# Trial by trial: a nanobody against an HNH endonuclease

The target is an HNH endonuclease from Bacteroidota, and the sequence shown may be only one domain of it.

Target sequence: MDKEDSYRKLLFDKRWLEKKARIIQRDNCQCKICGSNWHLVVHHKQYHVHKNSGKKFLPWEYDDKYLVTLCESCHKKGHDLYDIPVKFI

Starting nanobody, the first template: QVQLVESGGGLVQAGGSLRLSCAASGFTVSRYNMHWYRQAPGKEREWVAAIIGRRGTTHYADSVKGRFTISRDNAKNTVYLQMNSLKPEDTAVYYCNVDIITYDDFILPYWGQGTQVTVSA

The predicted pose of the binder on its target:
Amino acid sequence: MDKEDSYRKLLFDKRWLEKKARIIQRDNCQCKICGSNWHLVVHHKQYHVHKNSGKKFLPWEYDDKYLVTLCESCHKKGHDLYDIPVKFI
Amino acid sequence: QVQLVESGGGLVQAGGSLRLSCAASGFTVSRYNMHWYRQAPGKEREWVAAIIGRRGTTHYADSVKGRFTISRDNAKNTVYLQMNSLKPEDTAVYYCNVDIITYDDFILPYWGQGTQVTVSA
């Protein structure tokens, strides 16, 4: 299975779709930075890695507090300006 | 298009040193999280070290802290693992790994072919 197929499986996994919908609803269907309701995405505020194995968390394995709703513009600006922190657990 | 090519492995006596290199193409090493992993025969692959993001913050497994140093040369698009005070238990195939961050903030890991490190007693 190539990388595009692996990515698509994650993107359309029901666990992710449910998590994404819950976060957007929690955030009142609005970007938490600018209030826009246009082209919303769910942003991971940090990434977690298992300390001993180095396994990476799947997108839906994060507690809701590590996820936030942003519009595409604020999301892109954030990635351009800051690295997402990594926590080894 | 993402490629990682490890080199620098070999046979060394205990107490010796080696420097591993991971030449990257298809992405810029300073923009992503880069890791070294290792796998000894009959064991699960284990994490060794990481160099994270644009700031280049480093992290190490407890078993290698103080002996190994991860670094990078952005001009050569290459990540290094300097291994000092080597022990026979460091014998393994060492793999370079990059976490490509997708638009949806997912991690897609890519791996190199590995380079063998053998530490004789």

Every structure here is a computer model and every effect on binding is a prediction drawn from such models, not a measurement.

1. What happens when two binder positions change together, His35Gln in CDR1 + Tyr110Trp near the end of CDR3? The pair is predicted to be strongly deleterious, so the starting design remains the template. In that template, His35 packs against the target's Lys56 and Tyr110 against its Lys3. For the double mutant, the modelling doesn't settle on a trustworthy arrangement, so there are no new contacts to reason from. The loss belongs to the pair, and neither mutation can be blamed on its own.

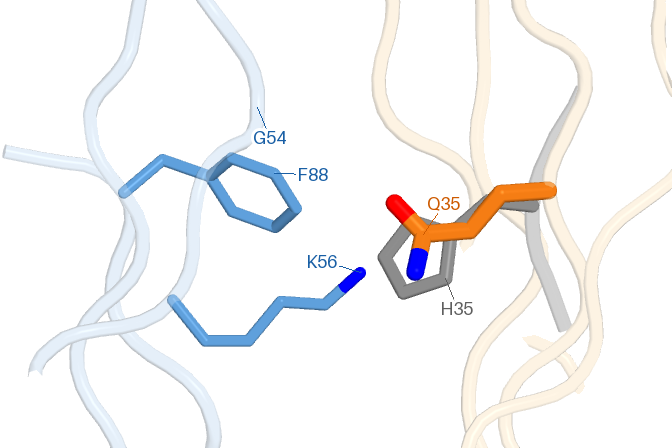
His35Gln on the binder, with the old side chain in gray, the new one in orange and target residues Gly54, Lys56 and Phe88 in blue. These views use one predicted model apiece and draw its polar contacts as dashes; the text counts only contacts that most of the models share.

2. Suppose position 35 of the binder takes a large aromatic side chain instead, through His35Trp alone? This mutation is predicted to strengthen binding, and it is carried forward in the template. His35 touched only Lys56 of the target; Trp35 packs on Val49, Lys56, Val86 and Phe88. Nearby, the binder's Trp47 gains hydrogen bonds to the backbone of target residues Lys51 and Ser53. A likely reason is that a broad aromatic surface suits the largely nonpolar patch formed by Val49, Val86 and Phe88.

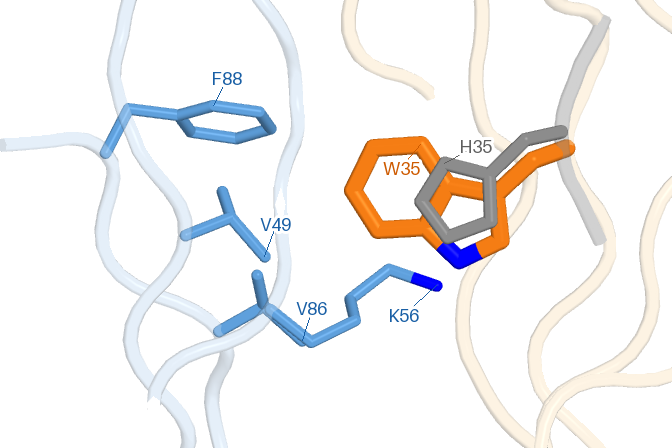
His35Trp on the binder, beside target residues Val49, Lys56, Val86 and Phe88.

3. In the middle of CDR3 sits Asp105. What if it becomes its uncharged, longer relative, by Asp105Gln? A large predicted loss follows, and the template stays as it was. Asp105 hydrogen-bonds to the target's His43, Tyr47, His75 and His79, and to the backbone of His44. Gln105 keeps a hydrogen bond only to His75, while packing on His75 and Val42. The binder's Pro109 also loses its backbone hydrogen bond to Lys3. Glutamine is polar but carries no negative charge, which probably matters among so many histidines.

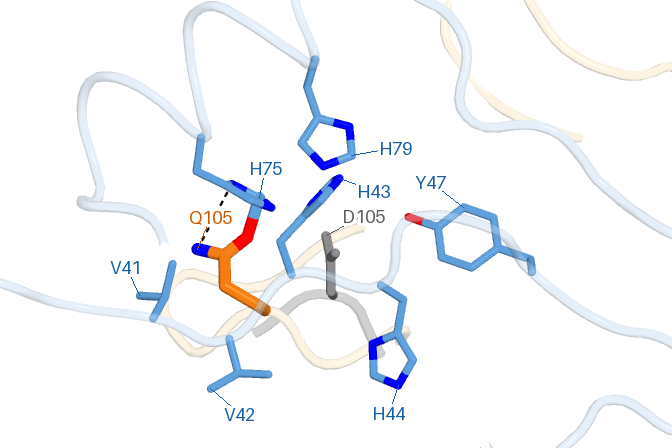
Asp105Gln on the binder, among target residues Val41, Val42, His43, His44, Tyr47, His75 and His79.

4. Can a CDR2 glycine be put to work by giving it a side chain, with Gly53Gln? The mutation is predicted to be neutral, and it isn't carried forward. Gly53 makes only slight contact with the target's Asp83, whereas Gln53 packs on Asp83 and hydrogen-bonds to the backbone of Ile84. Elsewhere, the binder's Trp47 stops packing on Asn52, and Asp105 loses its hydrogen bond to Tyr47. Those losses may offset what the longer polar side chain gains.

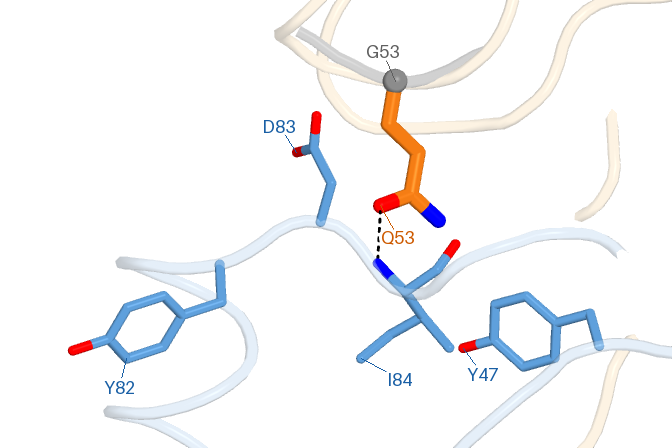
Gly53Gln on the binder, near target residues Tyr47, Tyr82, Asp83 and Ile84.

5. How much does the aromatic ring near the end of CDR3 matter? Tyr110Ser removes it, and the predicted effect is neutral, leaving the template unchanged. Tyr110 packs on the target's Lys3; Ser110 hydrogen-bonds to that same lysine, while the neighboring Pro109 gives up its backbone hydrogen bond to it. One small polar contact seems to stand in for the others, perhaps because a lysine can be met either by packing along its chain or by hydrogen bonding.

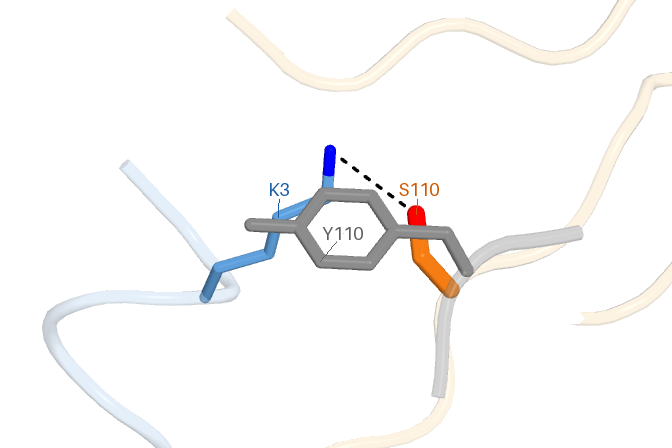
Tyr110Ser on the binder, beside target residue Lys3.

6. Return to position 105 in CDR3: what does a flexible, nonpolar side chain do there, in Asp105Met? Binding is predicted to weaken greatly, and the template is kept. Every hydrogen bond made by the Asp105 side chain disappears, and Met105 merely packs on the target's Val42 and His75. A new salt bridge between the binder's Glu44 and the target's Lys55 doesn't rescue the design. As with glutamine, the missing negative charge is a reasonable explanation; here the side chain's polarity has gone too.

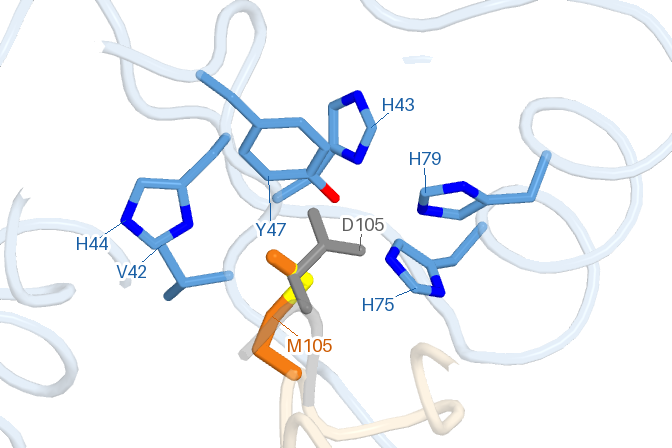
Asp105Met on the binder, with target residues Val42, His43, His44, Tyr47, His75 and His79.

7. Next door in CDR3 is Phe106. Would a smaller nonpolar side chain serve as well, as in Phe106Leu? It is predicted to be beneficial, and Leu106 joins Trp35 in the template. Oddly, the contact list hardly moves: phenylalanine and leucine both pack on the target's Tyr7, Leu10, Leu11, Trp16 and Pro59, and Asp105 even loses a hydrogen bond to Tyr47. The contacts therefore don't explain the gain. Leucine may simply fit this nonpolar site better, being smaller yet still greasy.

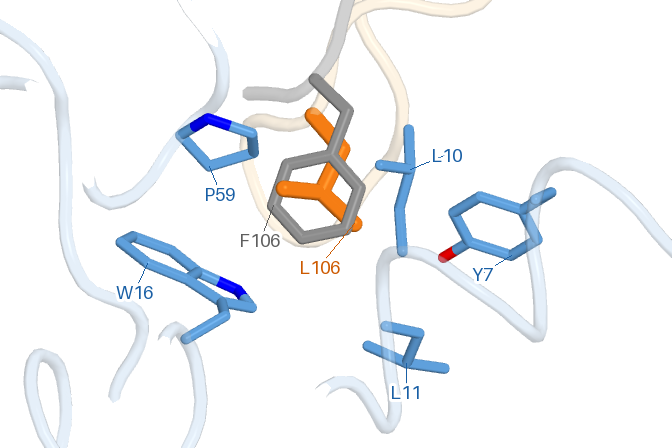
Phe106Leu on the binder, among target residues Tyr7, Leu10, Leu11, Trp16 and Pro59.

8. What if Gly53Gln in CDR2 comes back with a partner in CDR3, as Gly53Gln + Tyr103Asn? Together they are predicted to strengthen binding, and both enter the template. Gln53 again packs on the target's Asp83 and hydrogen-bonds to the backbone of Ile84. Position 103 makes only slight contact before and after, although the binder's Thr102 gains a hydrogen bond to Tyr7. Gly53Gln alone was neutral, but in an earlier template, and Tyr103Asn has no trial of its own, so the credit stays with the pair.

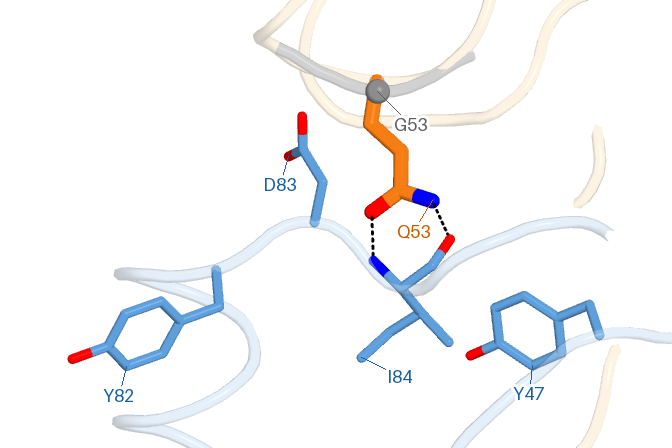
Gly53Gln on the binder, near target residues Tyr47, Tyr82, Asp83 and Ile84.

9. Leu106 is now in place in CDR3. Does its greasy character matter, or only its size? Leu106Asn puts a polar side chain of similar size there, and the result is a large predicted loss, so leucine stays. Of its five packing partners on the target, Asn106 keeps only Leu11, adding a hydrogen bond to Trp16. The binder's Thr102 and Asp104 both lose their hydrogen bonds to Tyr7. A polar amide is probably a poor match for so nonpolar a site, and one hydrogen bond doesn't make up for it.

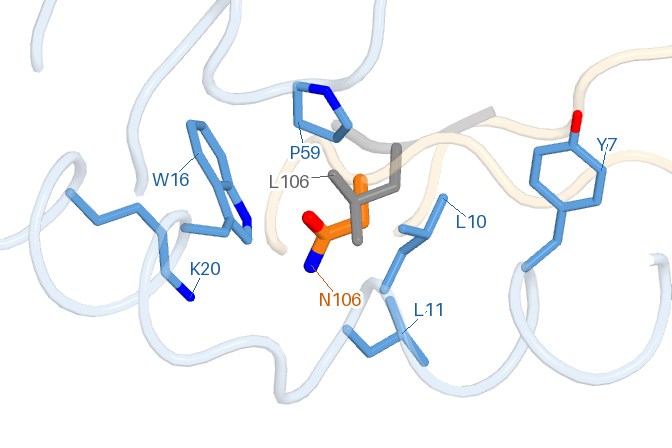
Leu106Asn on the binder, with target residues Tyr7, Leu10, Leu11, Trp16, Lys20 and Pro59.

10. At position 102, also in CDR3, what is the worth of a hydroxyl group? Thr102Ile trades it for more nonpolar bulk, and is predicted to be strongly deleterious; the template keeps its threonine. Thr102 both packs on and hydrogen-bonds to the target's Tyr7, while Ile102 only packs there. The neighboring Asp104 loses its own hydrogen bond to Tyr7, and Asp105 its backbone hydrogen bond to His44. Isoleucine has no hydroxyl with which to hydrogen-bond, a likely part of the cost.

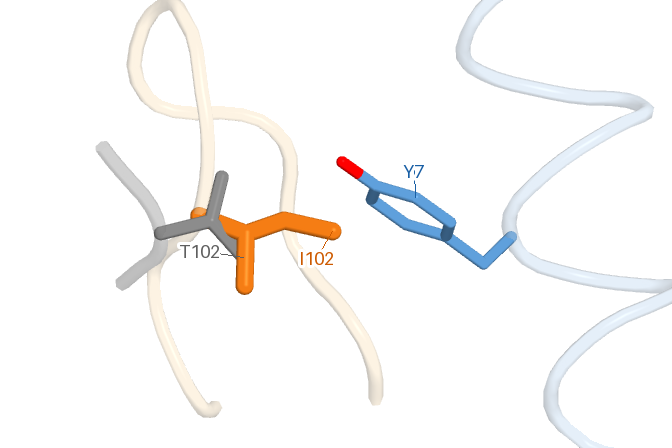
Thr102Ile on the binder, beside target residue Tyr7.

11. If position 106 stays nonpolar but shrinks, by Leu106Ala, does the design hold up? The prediction is a large loss, and the template is again retained. Leu106 reaches Tyr7, Leu10, Leu11, Trp16 and Pro59 on the target; Ala106 packs on Leu11 alone. Thr102 also loses both its packing and its hydrogen bond with Tyr7. Alanine is probably too small to fill the space, so being nonpolar isn't sufficient here.

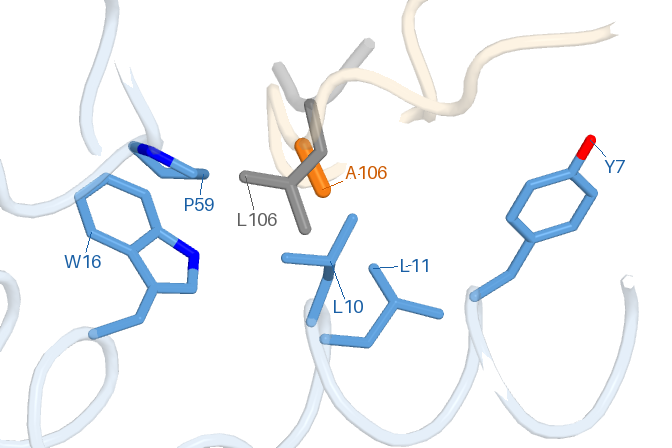
Leu106Ala on the binder, among target residues Tyr7, Leu10, Leu11, Trp16 and Pro59.

12. Does the acidic side chain at position 104 in CDR3 need to be acidic? Asp104Leu tests a nonpolar one, and it is predicted to be neutral, so the template doesn't change. Asp104 hydrogen-bonds to the target's Tyr7 and packs on Leu11. Leu104 keeps the packing but not the hydrogen bond, and Leu106 stops packing on Leu10. Those losses alone might have led one to expect a predicted loss, and the contacts don't show what compensates for them.

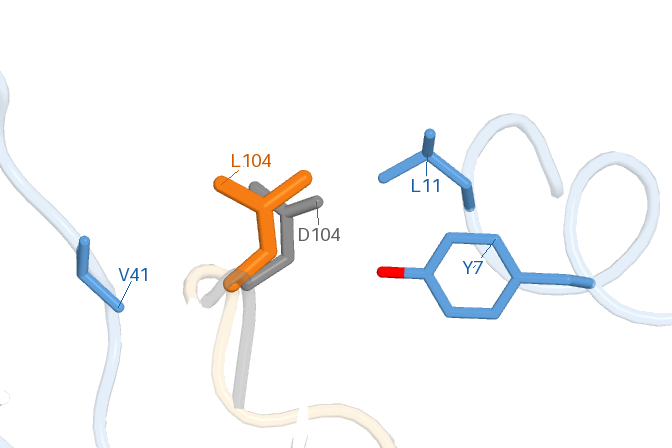
Asp104Leu on the binder, near target residues Tyr7, Leu11 and Val41.

13. What do two bulky aromatics do in CDR3, with Asp105Trp + Leu108Tyr? They bring a large predicted loss, and neither is adopted. Asp105 had hydrogen bonds to the target's His43, His44, His75 and His79; Trp105 instead packs on Val41, Glu72, His75 and Lys76. At position 108, packing shifts from Lys3 and Tyr7 to Ser6 and Tyr7. Losing the negative charge beside the histidines probably contributes, as it may for glutamine and methionine, but the pair doesn't reveal how much Leu108Tyr adds.

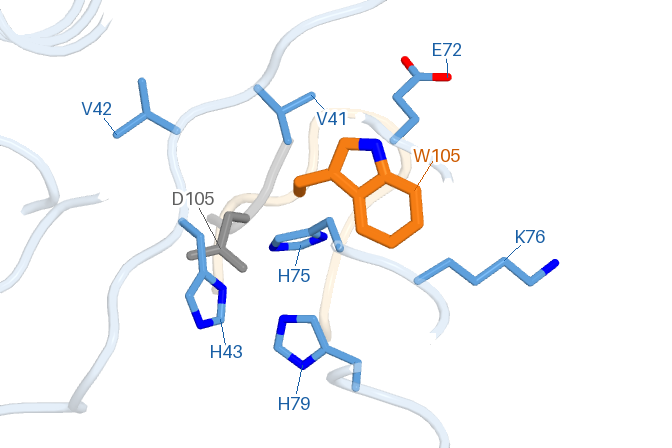
Asp105Trp on the binder, with target residues Val41, Val42, His43, Glu72, His75, Lys76 and His79.

14. And a positive charge at position 106, with a neighboring change, in Leu106Arg + Leu108Met? Binding is predicted to weaken greatly, and both leucines remain in the template. Neither new side chain holds a steady contact with the target, where Leu106 had packed on five residues and Leu108 on Lys3 and Tyr7. Thr102 loses its hydrogen bond to Tyr7 as well. A charged arginine is likely to be ill suited to a nonpolar site, though this pair can't separate its effect from that of methionine.

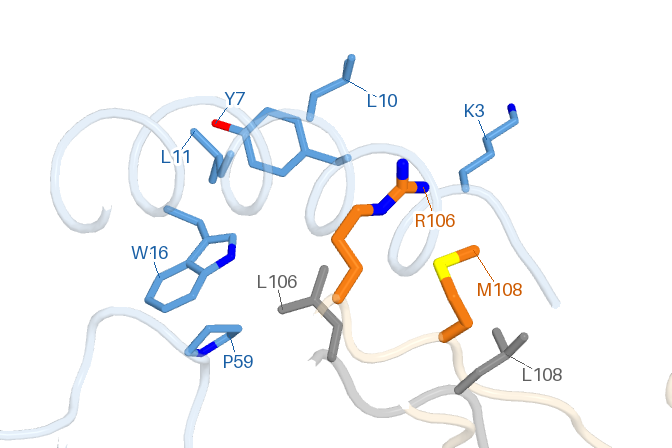
Leu106Arg + Leu108Met on the binder, among target residues Lys3, Tyr7, Leu10, Leu11, Trp16 and Pro59.

15. Consider a compact nonpolar side chain at 105 alongside a larger aromatic at 110: what does Asp105Val + Tyr110Trp do? The outcome is another large predicted loss, with the template untouched. Val105 makes none of aspartate's hydrogen bonds to the histidines and packs on the target's Tyr7, Leu10 and Leu11 instead. Trp110 still packs on Lys3, much as Tyr110 does, but Pro109 loses its backbone hydrogen bond there. The missing charge at 105 is the likelier cause, though the two mutations aren't separated.

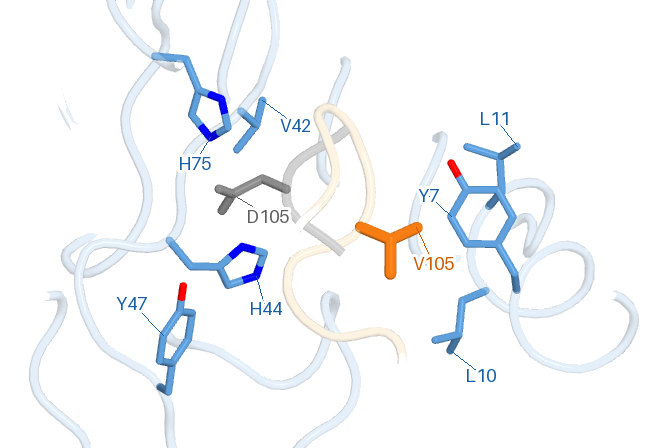
Asp105Val on the binder, near target residues Tyr7, Leu10, Leu11, Val42, His44, Tyr47 and His75.

16. Leucine has been tried at position 104; what about an aromatic side chain, in Asp104Tyr? This one is predicted to be deleterious, and aspartate stays in the template. Tyr104 still packs on the target's Leu11 but loses the hydrogen bond to Tyr7. Leu104 lost that same bond at no predicted cost, so its absence can't be the whole explanation. Tyrosine's greater bulk may be the difference, though the contacts don't demonstrate it.

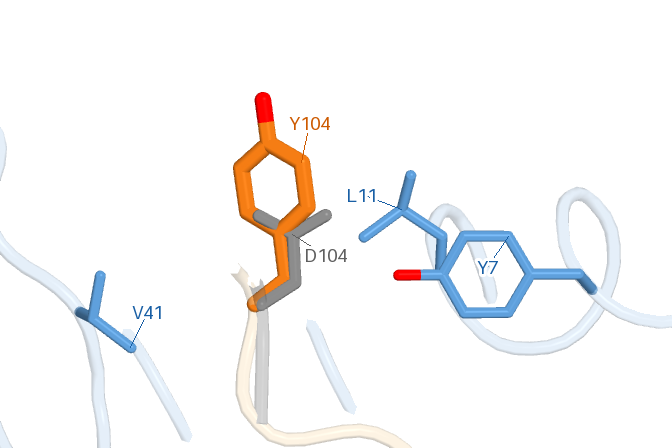
Asp104Tyr on the binder, near target residues Tyr7, Leu11 and Val41.

17. Does Tyr110Ser behave differently now that the template carries Leu106, Gln53 and Asn103? It is again predicted to be neutral, and it isn't carried forward. The exchange is the same as before: packing on the target's Lys3 gives way to a hydrogen bond from Ser110, and Pro109 loses its backbone hydrogen bond to that lysine. The small hydroxyl side chain still appears to be an adequate partner for Lys3.

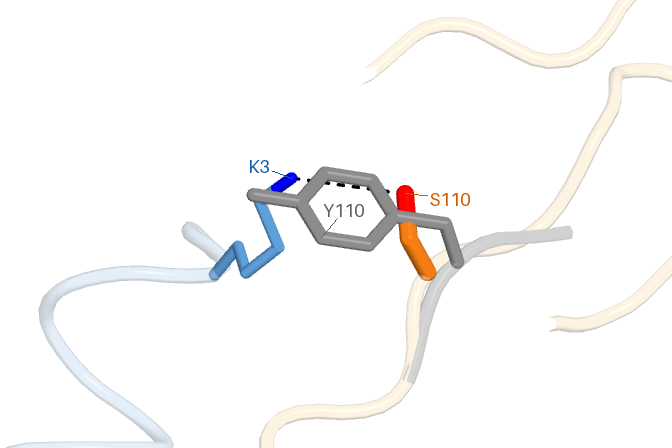
Tyr110Ser on the binder, beside target residue Lys3.

18. What does Asp99, near the start of CDR3, contribute? Asp99Gly strips away its side chain and is predicted to weaken binding, so the template keeps the aspartate. Asp99 forms a salt bridge with the target's Lys56, and Gly99 has no steady contact at all. Asp105 also loses its backbone hydrogen bond to His44, while Ile101 and Ile107 pick up packing on His79 and Tyr47. Removing a negative charge that faces a lysine is the simplest explanation.

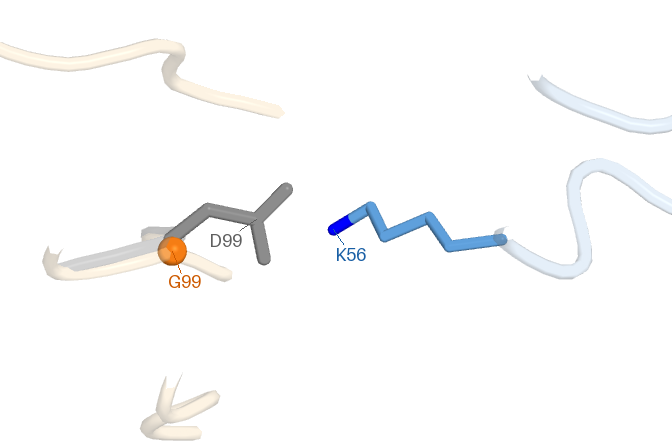
Asp99Gly on the binder, beside target residue Lys56.

The best design is therefore the template set by Gly53Gln + Tyr103Asn, which also carries His35Trp and Phe106Leu. Against the starting nanobody, it shows a large predicted gain.

Final nanobody: QVQLVESGGGLVQAGGSLRLSCAASGFTVSRYNMWWYRQAPGKEREWVAAIIQRRGTTHYADSVKGRFTISRDNAKNTVYLQMNSLKPEDTAVYYCNVDIITNDDLILPYWGQGTQVTVSA

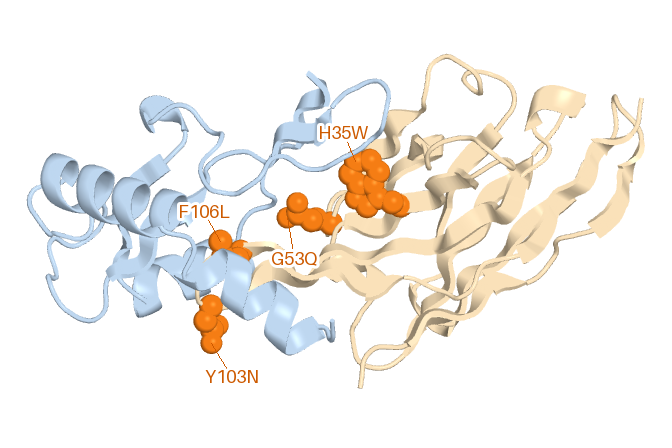
The whole final complex, with the target in pale blue, the binder in pale orange and the side chains that differ from the start as orange spheres.

What, then, does this target want from a binder? The predictions favor a negative charge at position 105, facing His43, His44, His75 and His79. Glutamine and methionine each bring a large predicted loss there, and tryptophan and valine do no better, though each of those came with a second mutation. Position 106 calls for a nonpolar side chain of middling size against Tyr7, Leu10, Leu11, Trp16 and Pro59: leucine is favored over phenylalanine, alanine looks too small and asparagine too polar, and arginine fell in a pair.

Around these two, the predictions favor a broad aromatic at position 35 over Val49, Val86 and Phe88, a hydroxyl at 102 for Tyr7, and an acid at 99 for Lys56. Position 104 is more forgiving, accepting aspartate or leucine but not tyrosine. Position 110 can meet Lys3 with either tyrosine or serine. Gln53 and Asn103 are favored together, with their separate shares unresolved. The things to avoid are losing the charge at 105, putting polar or undersized side chains at 106, and giving up the hydroxyl at 102.